# Tuning a nanobody against a stage III sporulation regulator

The target was a stage III sporulation transcriptional regulator from Bacillota: MKDHIWRRVVDIGNYILRYGATVRDTAKVFGVSKSTVHKDVTERLPKVNAQLALEVKKVLEVNKAERHLRGGEATRQKFRNHGPDRAEGRAGTLPPLL

The starting binder was a nanobody: QVQLVESGGGMVQPGGSLRLSCAASGFTFSNHNMHWVRRAPGKGPEWVSTIYWVDNKTYYADSVKGRFTISRDNAKNTLYLQMNSLKPEDTALYYCAKLAEPPPIGIPPLYYWGQGTQVTVSS

Structure prediction before any mutation:
């Protein structure tokens, strides 16, 4: 596997795991297609780090289930997180997580 | 509406223990990583601990490792921080935090946090 692709695959996996990101969010952040992200985490990541791939798969499964909910809490929460209407809790900057 | 309400703070002597709680509502608690952050007087926010929902792995700042334990009860939508062997340096306003949205590369993440609960460790 080319060194560049291997780094992207692991970085994508870690980002999804750390932030609970969707394939769409991740594609936007990494400047690649959604199909590239999907291939990276479903086909390539298991070959590089099987444990990370399992954890990422769980995140993707939850994100997929939430996408199918109409007017559900998960869907409503996602919209509020992208543009808080009021400071119900405070939004702030925290140090990056490990 | 995301709500996070911290409680359990108080005054303790050095070497004492406290257990903080964070009541969460307005989102599916069991599907989110949760964090503790603290702000000491005159200082900026300091990350303390994280628990991942996917595998319940826990992470700690070096300053609290071995003394603090993060945990969660998904049935009660509650996050906990057990603080043992408390030091004066642990004096701070403690917040639980939830990621607001995934950040762009190179951009610090934004979190929702509650009002905080005060922990004071003094002789």
């Amino acid at each position: 596997m080319k060194d560049h692709i291997w780094r992207r695959v692991v970085d994508i996996g870690n980002y999804i795991l750390r932030y609970g990101a969707t394939v769409r969010d991740t594609a936007k952040v990494f400047g690649v297609s959604k199909s590239t992200v999907h291939k990276d985490v479903t086909e390539r990541l298991p070959k590089v780090n099987a444990q990370l791939a399992l954890e990422v798969k769980k995140v993707l499964e939850v994100n997929k289930a939430e996408r199918h909910l109409r007017g559900g809490e998960a869907t409503r929460q996602k919209f509020r997180n992208h543009g808080p209407d009021r400071a119900e809790g405070r939004a702030g900057t925290l140090p990056p997580l490990l | 509406q995301v709500q996070l309400v911290e409680s359990g703070g108080g005054m303790v002597q050095p070497g004492g223990s406290l257990r903080l709680s964070c009541a969460a509502s307005g989102f599916t608690f069991s599907n989110h990583n949760m964090h503790w952050v603290r702000r000491a007087p005159g200082k900026g926010p300091e990350w303390v601990s994280t628990i991942y929902w996917v595998d319940n792995k826990t992470y700690y700042a070096d300053s609290v490792k071995g003394r603090f334990t993060i945990s969660r009860d998904n049935a009660k939508n509650t996050l906990y921080l057990q603080m043992n062997s408390l030091k004066p340096e642990d004096t701070a306003l403690y917040y639980c935090a939830k990621l607001a949205e995934p950040p762009p590369i190179g951009i610090p993440p934004l979190y929702y946090w509650g009002q905080g609960t005060q922990v004071t460790v003094s002789s």

The site spanned the target's helices and its C-terminal tail. The nanobody's CDR1 and CDR2 loops met target Leu17, Arg18 and the helix from Glu55 to Glu66, while CDR3 covered target Tyr15, Tyr19, Val29 and Phe30. The target's tail, from Arg90 to Leu98, lay along CDR3 and the framework.

All structures and binding effects here were computed, not measured. Numbering is sequential along each chain, and each variant was compared with the best design so far, called the reference.

## 1. Positions 26, 57 and 100

This variant changed glycine 26 to serine, lysine 57 to arginine and alanine 100 to histidine, one swap in each CDR. None of the old residues touched the target steadily. The combination was predicted to be harmful. No reliable pose emerged to show why, and the starting design remained the reference.

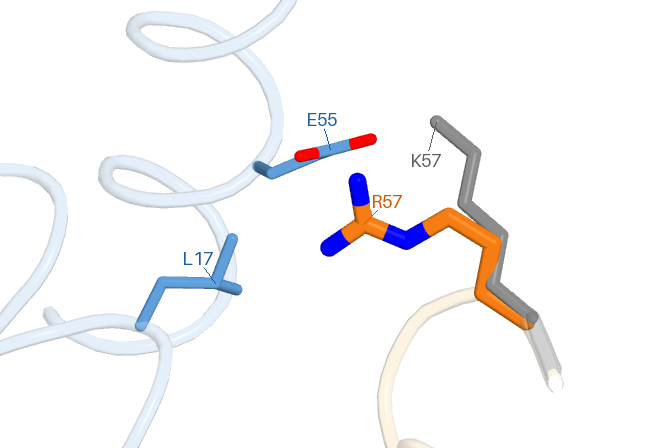
Lysine 57 (gray) to arginine (orange), overlaid on the reference pose, with target Leu17 and Glu55 in blue. These views use one predicted model apiece and draw its polar contacts as dashes; the text follows the consensus of the predictions, so the two can differ.

## 2. Positions 26 and 50

Glycine 26 to asparagine came with threonine 50 to methionine. Gly26 had no steady partner, while Thr50 in CDR2 grazed target Leu97. The pair was predicted to be very harmful and could not be placed confidently. Methionine may have crowded the tail, or CDR1 may have needed glycine's flexibility.

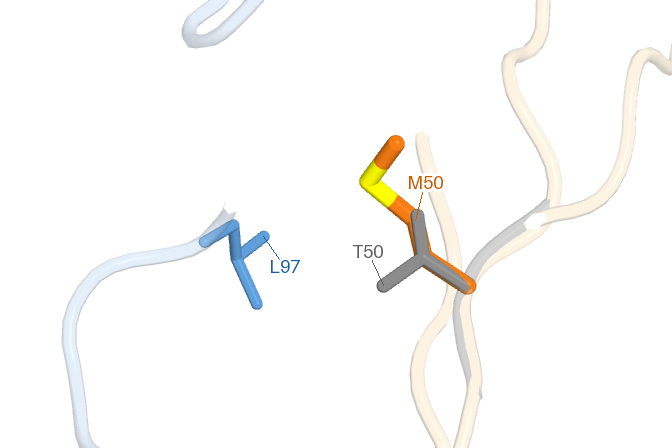
Threonine 50 to methionine beside target Leu97, overlaid on the reference pose.

## 3. Position 110

Swapping leucine 110 to glutamate altered a CDR3 residue that brushed target Gly92 and Thr93. The predicted effect was very harmful, leaving no dependable pose. In this setting, a charge beside the tail may have been hard to accommodate.

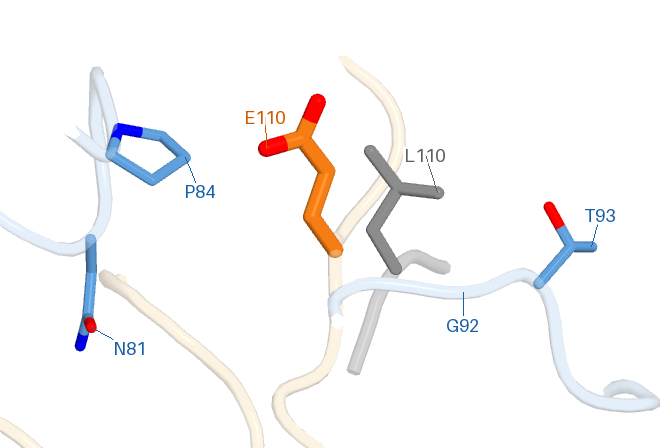
Leucine 110 to glutamate, overlaid on the reference pose, with target Asn81, Pro84, Gly92 and Thr93.

## 4. Positions 27 and 110

Here the swaps were phenylalanine 27 to arginine and leucine 110 to isoleucine. Phe27 in CDR1 lacked steady contact, and Leu110 lightly touched the target's tail. Together they were predicted to be strongly harmful, with the pose unresolved. Phenylalanine here often supports CDR1's fold, a possible explanation, though neither swap was isolated.

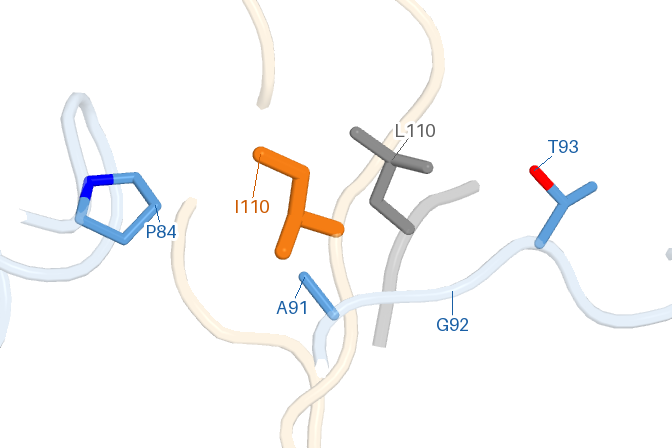
Leucine 110 to isoleucine, overlaid on the reference pose, with target Pro84, Ala91, Gly92 and Thr93.

## 5. Positions 52 and 112

This variant changed tyrosine 52 to histidine and tyrosine 112 to leucine. Tyr52 in CDR2 rested against target Leu17 and Arg18, and Tyr112 in CDR3 against target Pro84. The change was predicted to be very harmful. No trustworthy pose remained, perhaps because the smaller side chains offered less packing surface.

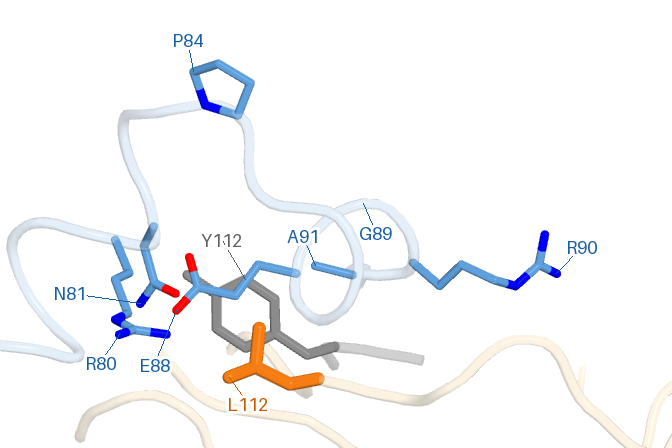
Tyrosine 112 to leucine, with target residues including Asn81, Pro84 and Arg90.

## 6. Positions 55, 57 and 108

Aspartate 55 to threonine and lysine 57 to arginine in CDR2 joined proline 108 to aspartate in CDR3. The binder's Asp55 sat near the target's similarly charged Glu55, Lys57 had no steady partner, and Pro108 leaned on target Thr93. The set was predicted to be helpful and became the reference.

Thr55 now packed against target Glu55, with which Arg57 formed a salt bridge, while Asp108 made no lasting contact. In the shifted pose, binder Trp47 reached target Pro95, Tyr112 hydrogen-bonded to target Phe79's backbone, and Trp113 left target Leu94. Turning repulsion into attraction plausibly helped, but no single swap can take the credit.

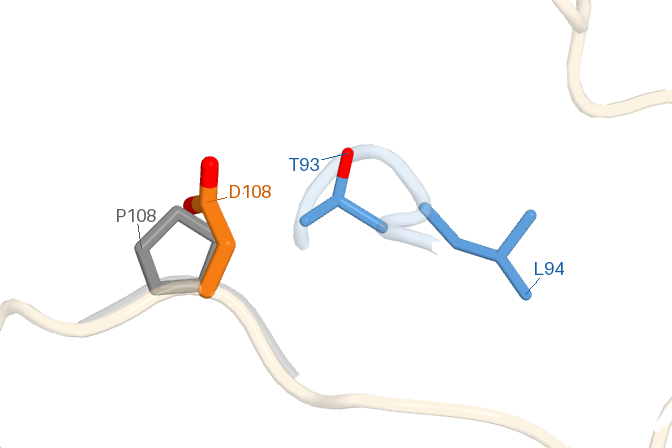
Proline 108 to aspartate beside target Thr93 and Leu94.

## 7. Positions 32 and 100

Histidine 32 to tyrosine in CDR1 accompanied alanine 100 to lysine in CDR3. Neither old residue engaged the target consistently. Predicted to be helpful, the pair was carried forward. Tyr32 only grazed target Glu66 and Arg70, Lys100 found no steady partner, and a pose shift cost Tyr112 its bond to target Phe79. These contacts did not explain the gain.

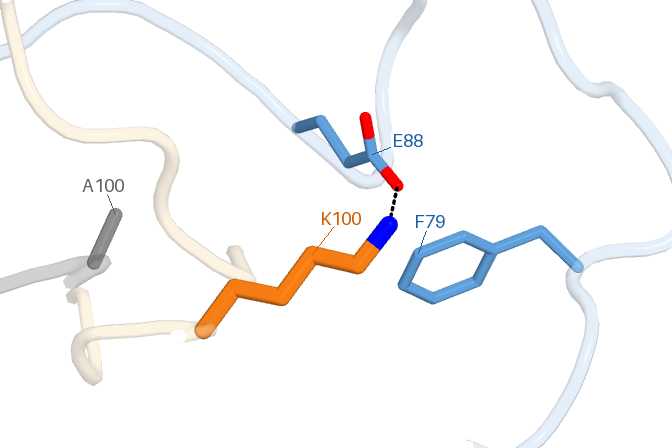
Alanine 100 to lysine, with target Phe79 and Glu88.

## 8. Position 107

Isoleucine 107 to glycine removed a CDR3 side chain with no steady target contact. This was predicted to be very harmful, and the pose became uncertain. Glycine may have loosened the loop that positioned neighboring interface residues.

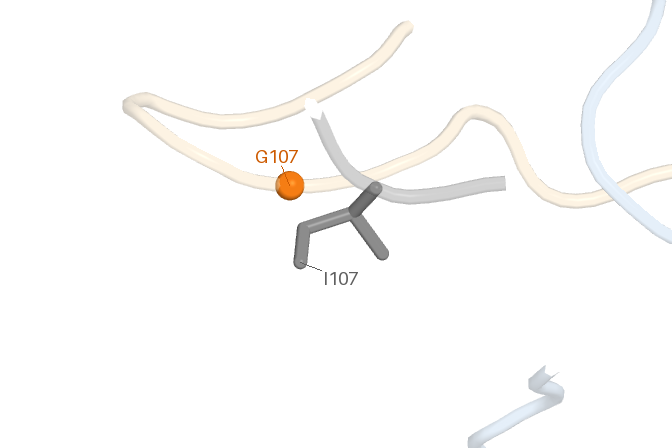
Isoleucine 107 to glycine, with no target residue near enough to draw.

## 9. Position 110

Leucine 110 to glutamate was tried on the current reference, where Leu110 just reached target Gly89. The swap was predicted to be helpful and was kept.

Glu110 had no stable contact, but the pose moved, bringing binder Tyr59 onto target Leu98 and Trp113 onto target Ala91. The same swap had been strongly disfavored in variant 3, so the intervening changes probably altered its surroundings, perhaps letting the charge face water.

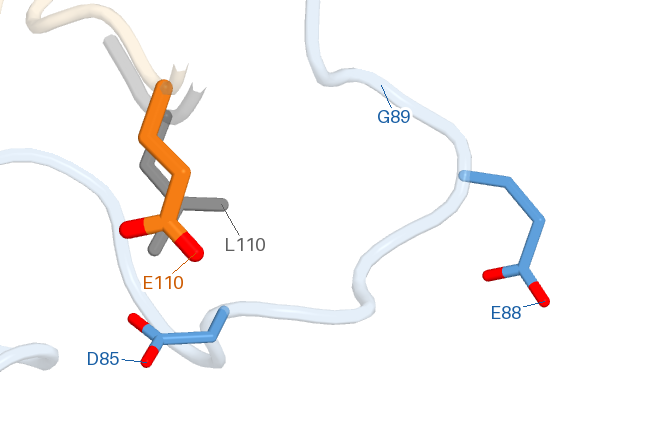
Leucine 110 to glutamate, with target Asp85, Glu88 and Gly89.

## 10. Positions 101 and 112

Within CDR3, glutamate 101 to arginine was paired with tyrosine 112 to threonine. Glu101 had no regular partner, and Tyr112 by now only skimmed target Asn81. The predicted effect was helpful, making this the reference. The pose shifted and Thr112 brushed target Arg90 and Ala91, while Arg101 made no steady contact. Such light contact left the gain unexplained.

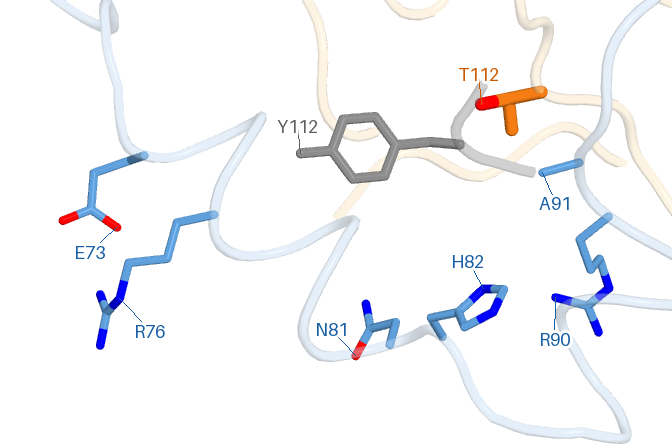
Tyrosine 112 to threonine, with target residues including Asn81, Arg90 and Ala91.

## 11. Positions 101 and 111

This variant changed arginine 101 to tyrosine and tyrosine 111 to histidine. Arg101 lacked a steady partner, whereas Tyr111 in CDR3 paired backbones with target Gly92 and lay against target Leu94 and Leu97. The swaps were predicted to be very harmful, and no convincing pose resulted. Smaller, more polar histidine may have suited those leucines poorly, though position 101 could also have contributed.

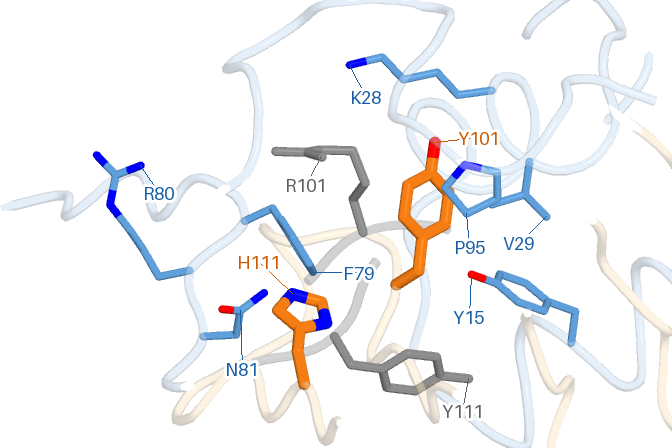
Tyrosine 111 to histidine and arginine 101 to tyrosine, with target residues including Tyr15, Val29, Phe79 and Pro95.

## 12. Positions 32 and 55

Tyrosine 32 to histidine came with threonine 55 to serine. Tyr32 grazed target Glu66, and Thr55 rested on target Glu55. The pair was predicted to be harmful.

His32 had no steady contact in the shifted pose. Ser55 kept the packing and added a hydrogen bond to target Glu55, which Arg57 also leaned on, and Trp47 met target Pro95. The added contacts did not account for the decline.

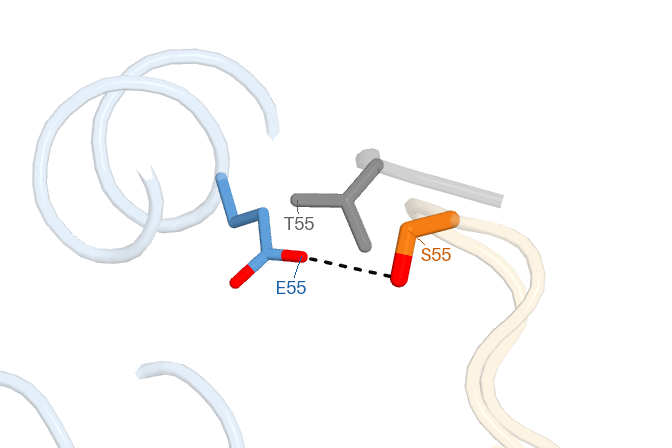
Threonine 55 to serine beside target Glu55.

## 13. Position 52

Tyrosine 52 to aspartate replaced a CDR2 residue that contacted target Leu17, Arg18 and Leu98 and hydrogen-bonded to Leu98's backbone. This swap was predicted to be strongly harmful.

Asp52 scarcely reached target Leu17, and binder Asn33 lost its bond to that residue's backbone. The pose shifted and gained contacts elsewhere, including a salt bridge from Lys100 to target Glu88. These apparently could not replace a ring bridging the target's helix and tail.

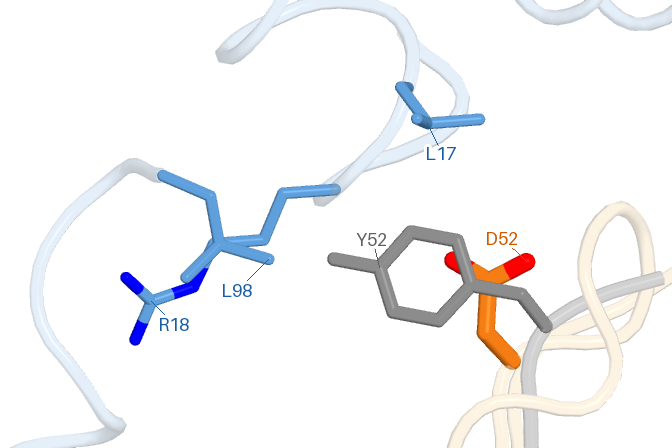
Tyrosine 52 to aspartate, with target Leu17, Arg18 and Leu98.

## 14. Positions 31 and 109

The swaps were asparagine 31 to tryptophan and proline 109 to isoleucine. Asn31 in CDR1 touched target Val62 and hydrogen-bonded to target Glu66. Pro109 in CDR3 sat against target Tyr19 and Pro96 and paired backbones with target Leu94. The predicted effect was very harmful.

In a shifted pose, Trp31 spread over target Val62, Ala65, Glu66 and Leu69, and Tyr32 took over hydrogen bonding to Glu66. Ile109 merely packed against target Leu94. Losing proline's link between helix and tail may have outweighed the new surface, although the swaps were not separated.

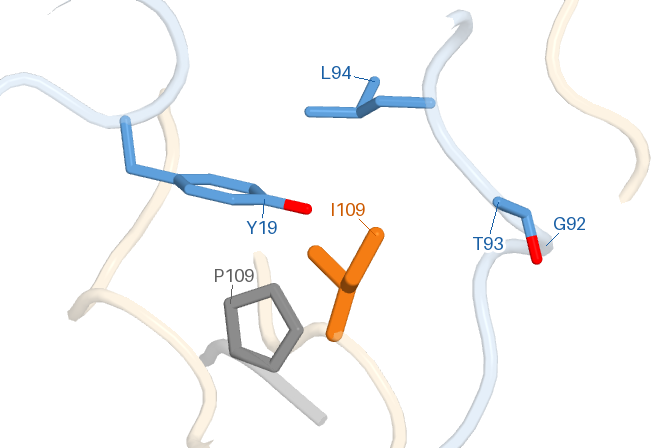
Proline 109 to isoleucine, with the old binder overlaid on the new pose beside target Tyr19, Gly92, Thr93 and Leu94.

## 15. Position 108

Aspartate 108 to lysine reversed the charge of a CDR3 residue that now rested on target Leu94. It was predicted to be very harmful. The pose moved, with Lys108 against target Gly89 and Trp47 against target Pro95. The longer, positive side chain may have disturbed how the tail lay across CDR3.

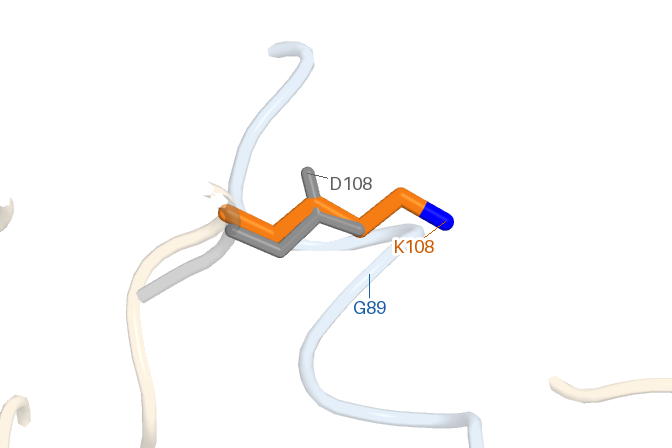
Aspartate 108 to lysine near target Gly89, with the old binder overlaid on the new pose.

## 16. Position 105

Isoleucine 105 to leucine reshaped a CDR3 side chain nestled against target Tyr15, Val29 and Phe30. The swap was predicted to be harmless but offered no clear gain, so the reference stood. Leu105 kept the same partners despite a pose shift, suggesting that this hydrophobic patch accepted either shape.

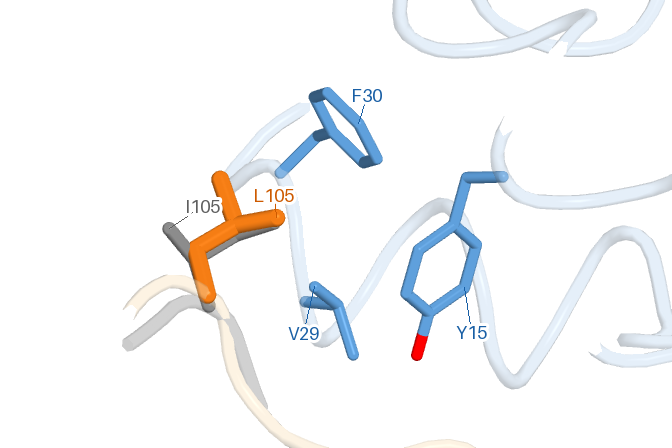
Isoleucine 105 to leucine, with target Tyr15, Val29 and Phe30.

## The resulting design

Variant 10 was the best overall: QVQLVESGGGMVQPGGSLRLSCAASGFTFSNYNMHWVRRAPGKGPEWVSTIYWVTNRTYYADSVKGRFTISRDNAKNTLYLQMNSLKPEDTALYYCAKLKRPPPIGIDPEYTWGQGTQVTVSS

It carried Tyr32, Thr55, Arg57, Lys100, Arg101, Asp108, Glu110 and Thr112. It was predicted to be far better than the start, with moderate confidence in its interface.

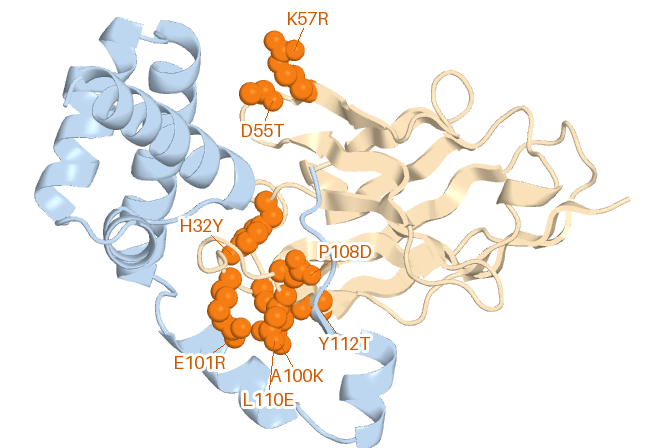
The final complex, with the target pale blue, the binder pale orange and side chains differing from the start as orange spheres.

## What this target wants

The predictions favored a binder that held the helices and tail together. Binder Tyr52 and Pro109 touched both, with the clearest evidence supporting a large aromatic at 52. Binder Tyr111 and Trp113 paired backbones with the tail, whose leucines also met binder His35, Pro45, Trp47 and Tyr59. Against the helices lay the binder's hydrogen-bonding Asn31 and Asn33 and nonpolar Trp53, Val54, Leu99, Pro102, Pro103 and Ile105, where leucine served about equally well. Most of these positions were never varied.

Near target Glu55, the predictions favored neutral Thr55 with Arg57, introduced alongside Asp108, although Arg57's salt bridge was absent from the final interface. They argued against aspartate at 52, glycine at 107 and lysine at 108, and against combinations that replaced Pro109 or Tyr111. Glutamate at 110 was favored only after other swaps, so even a residue at the interface's edge should be judged in the design that will carry it.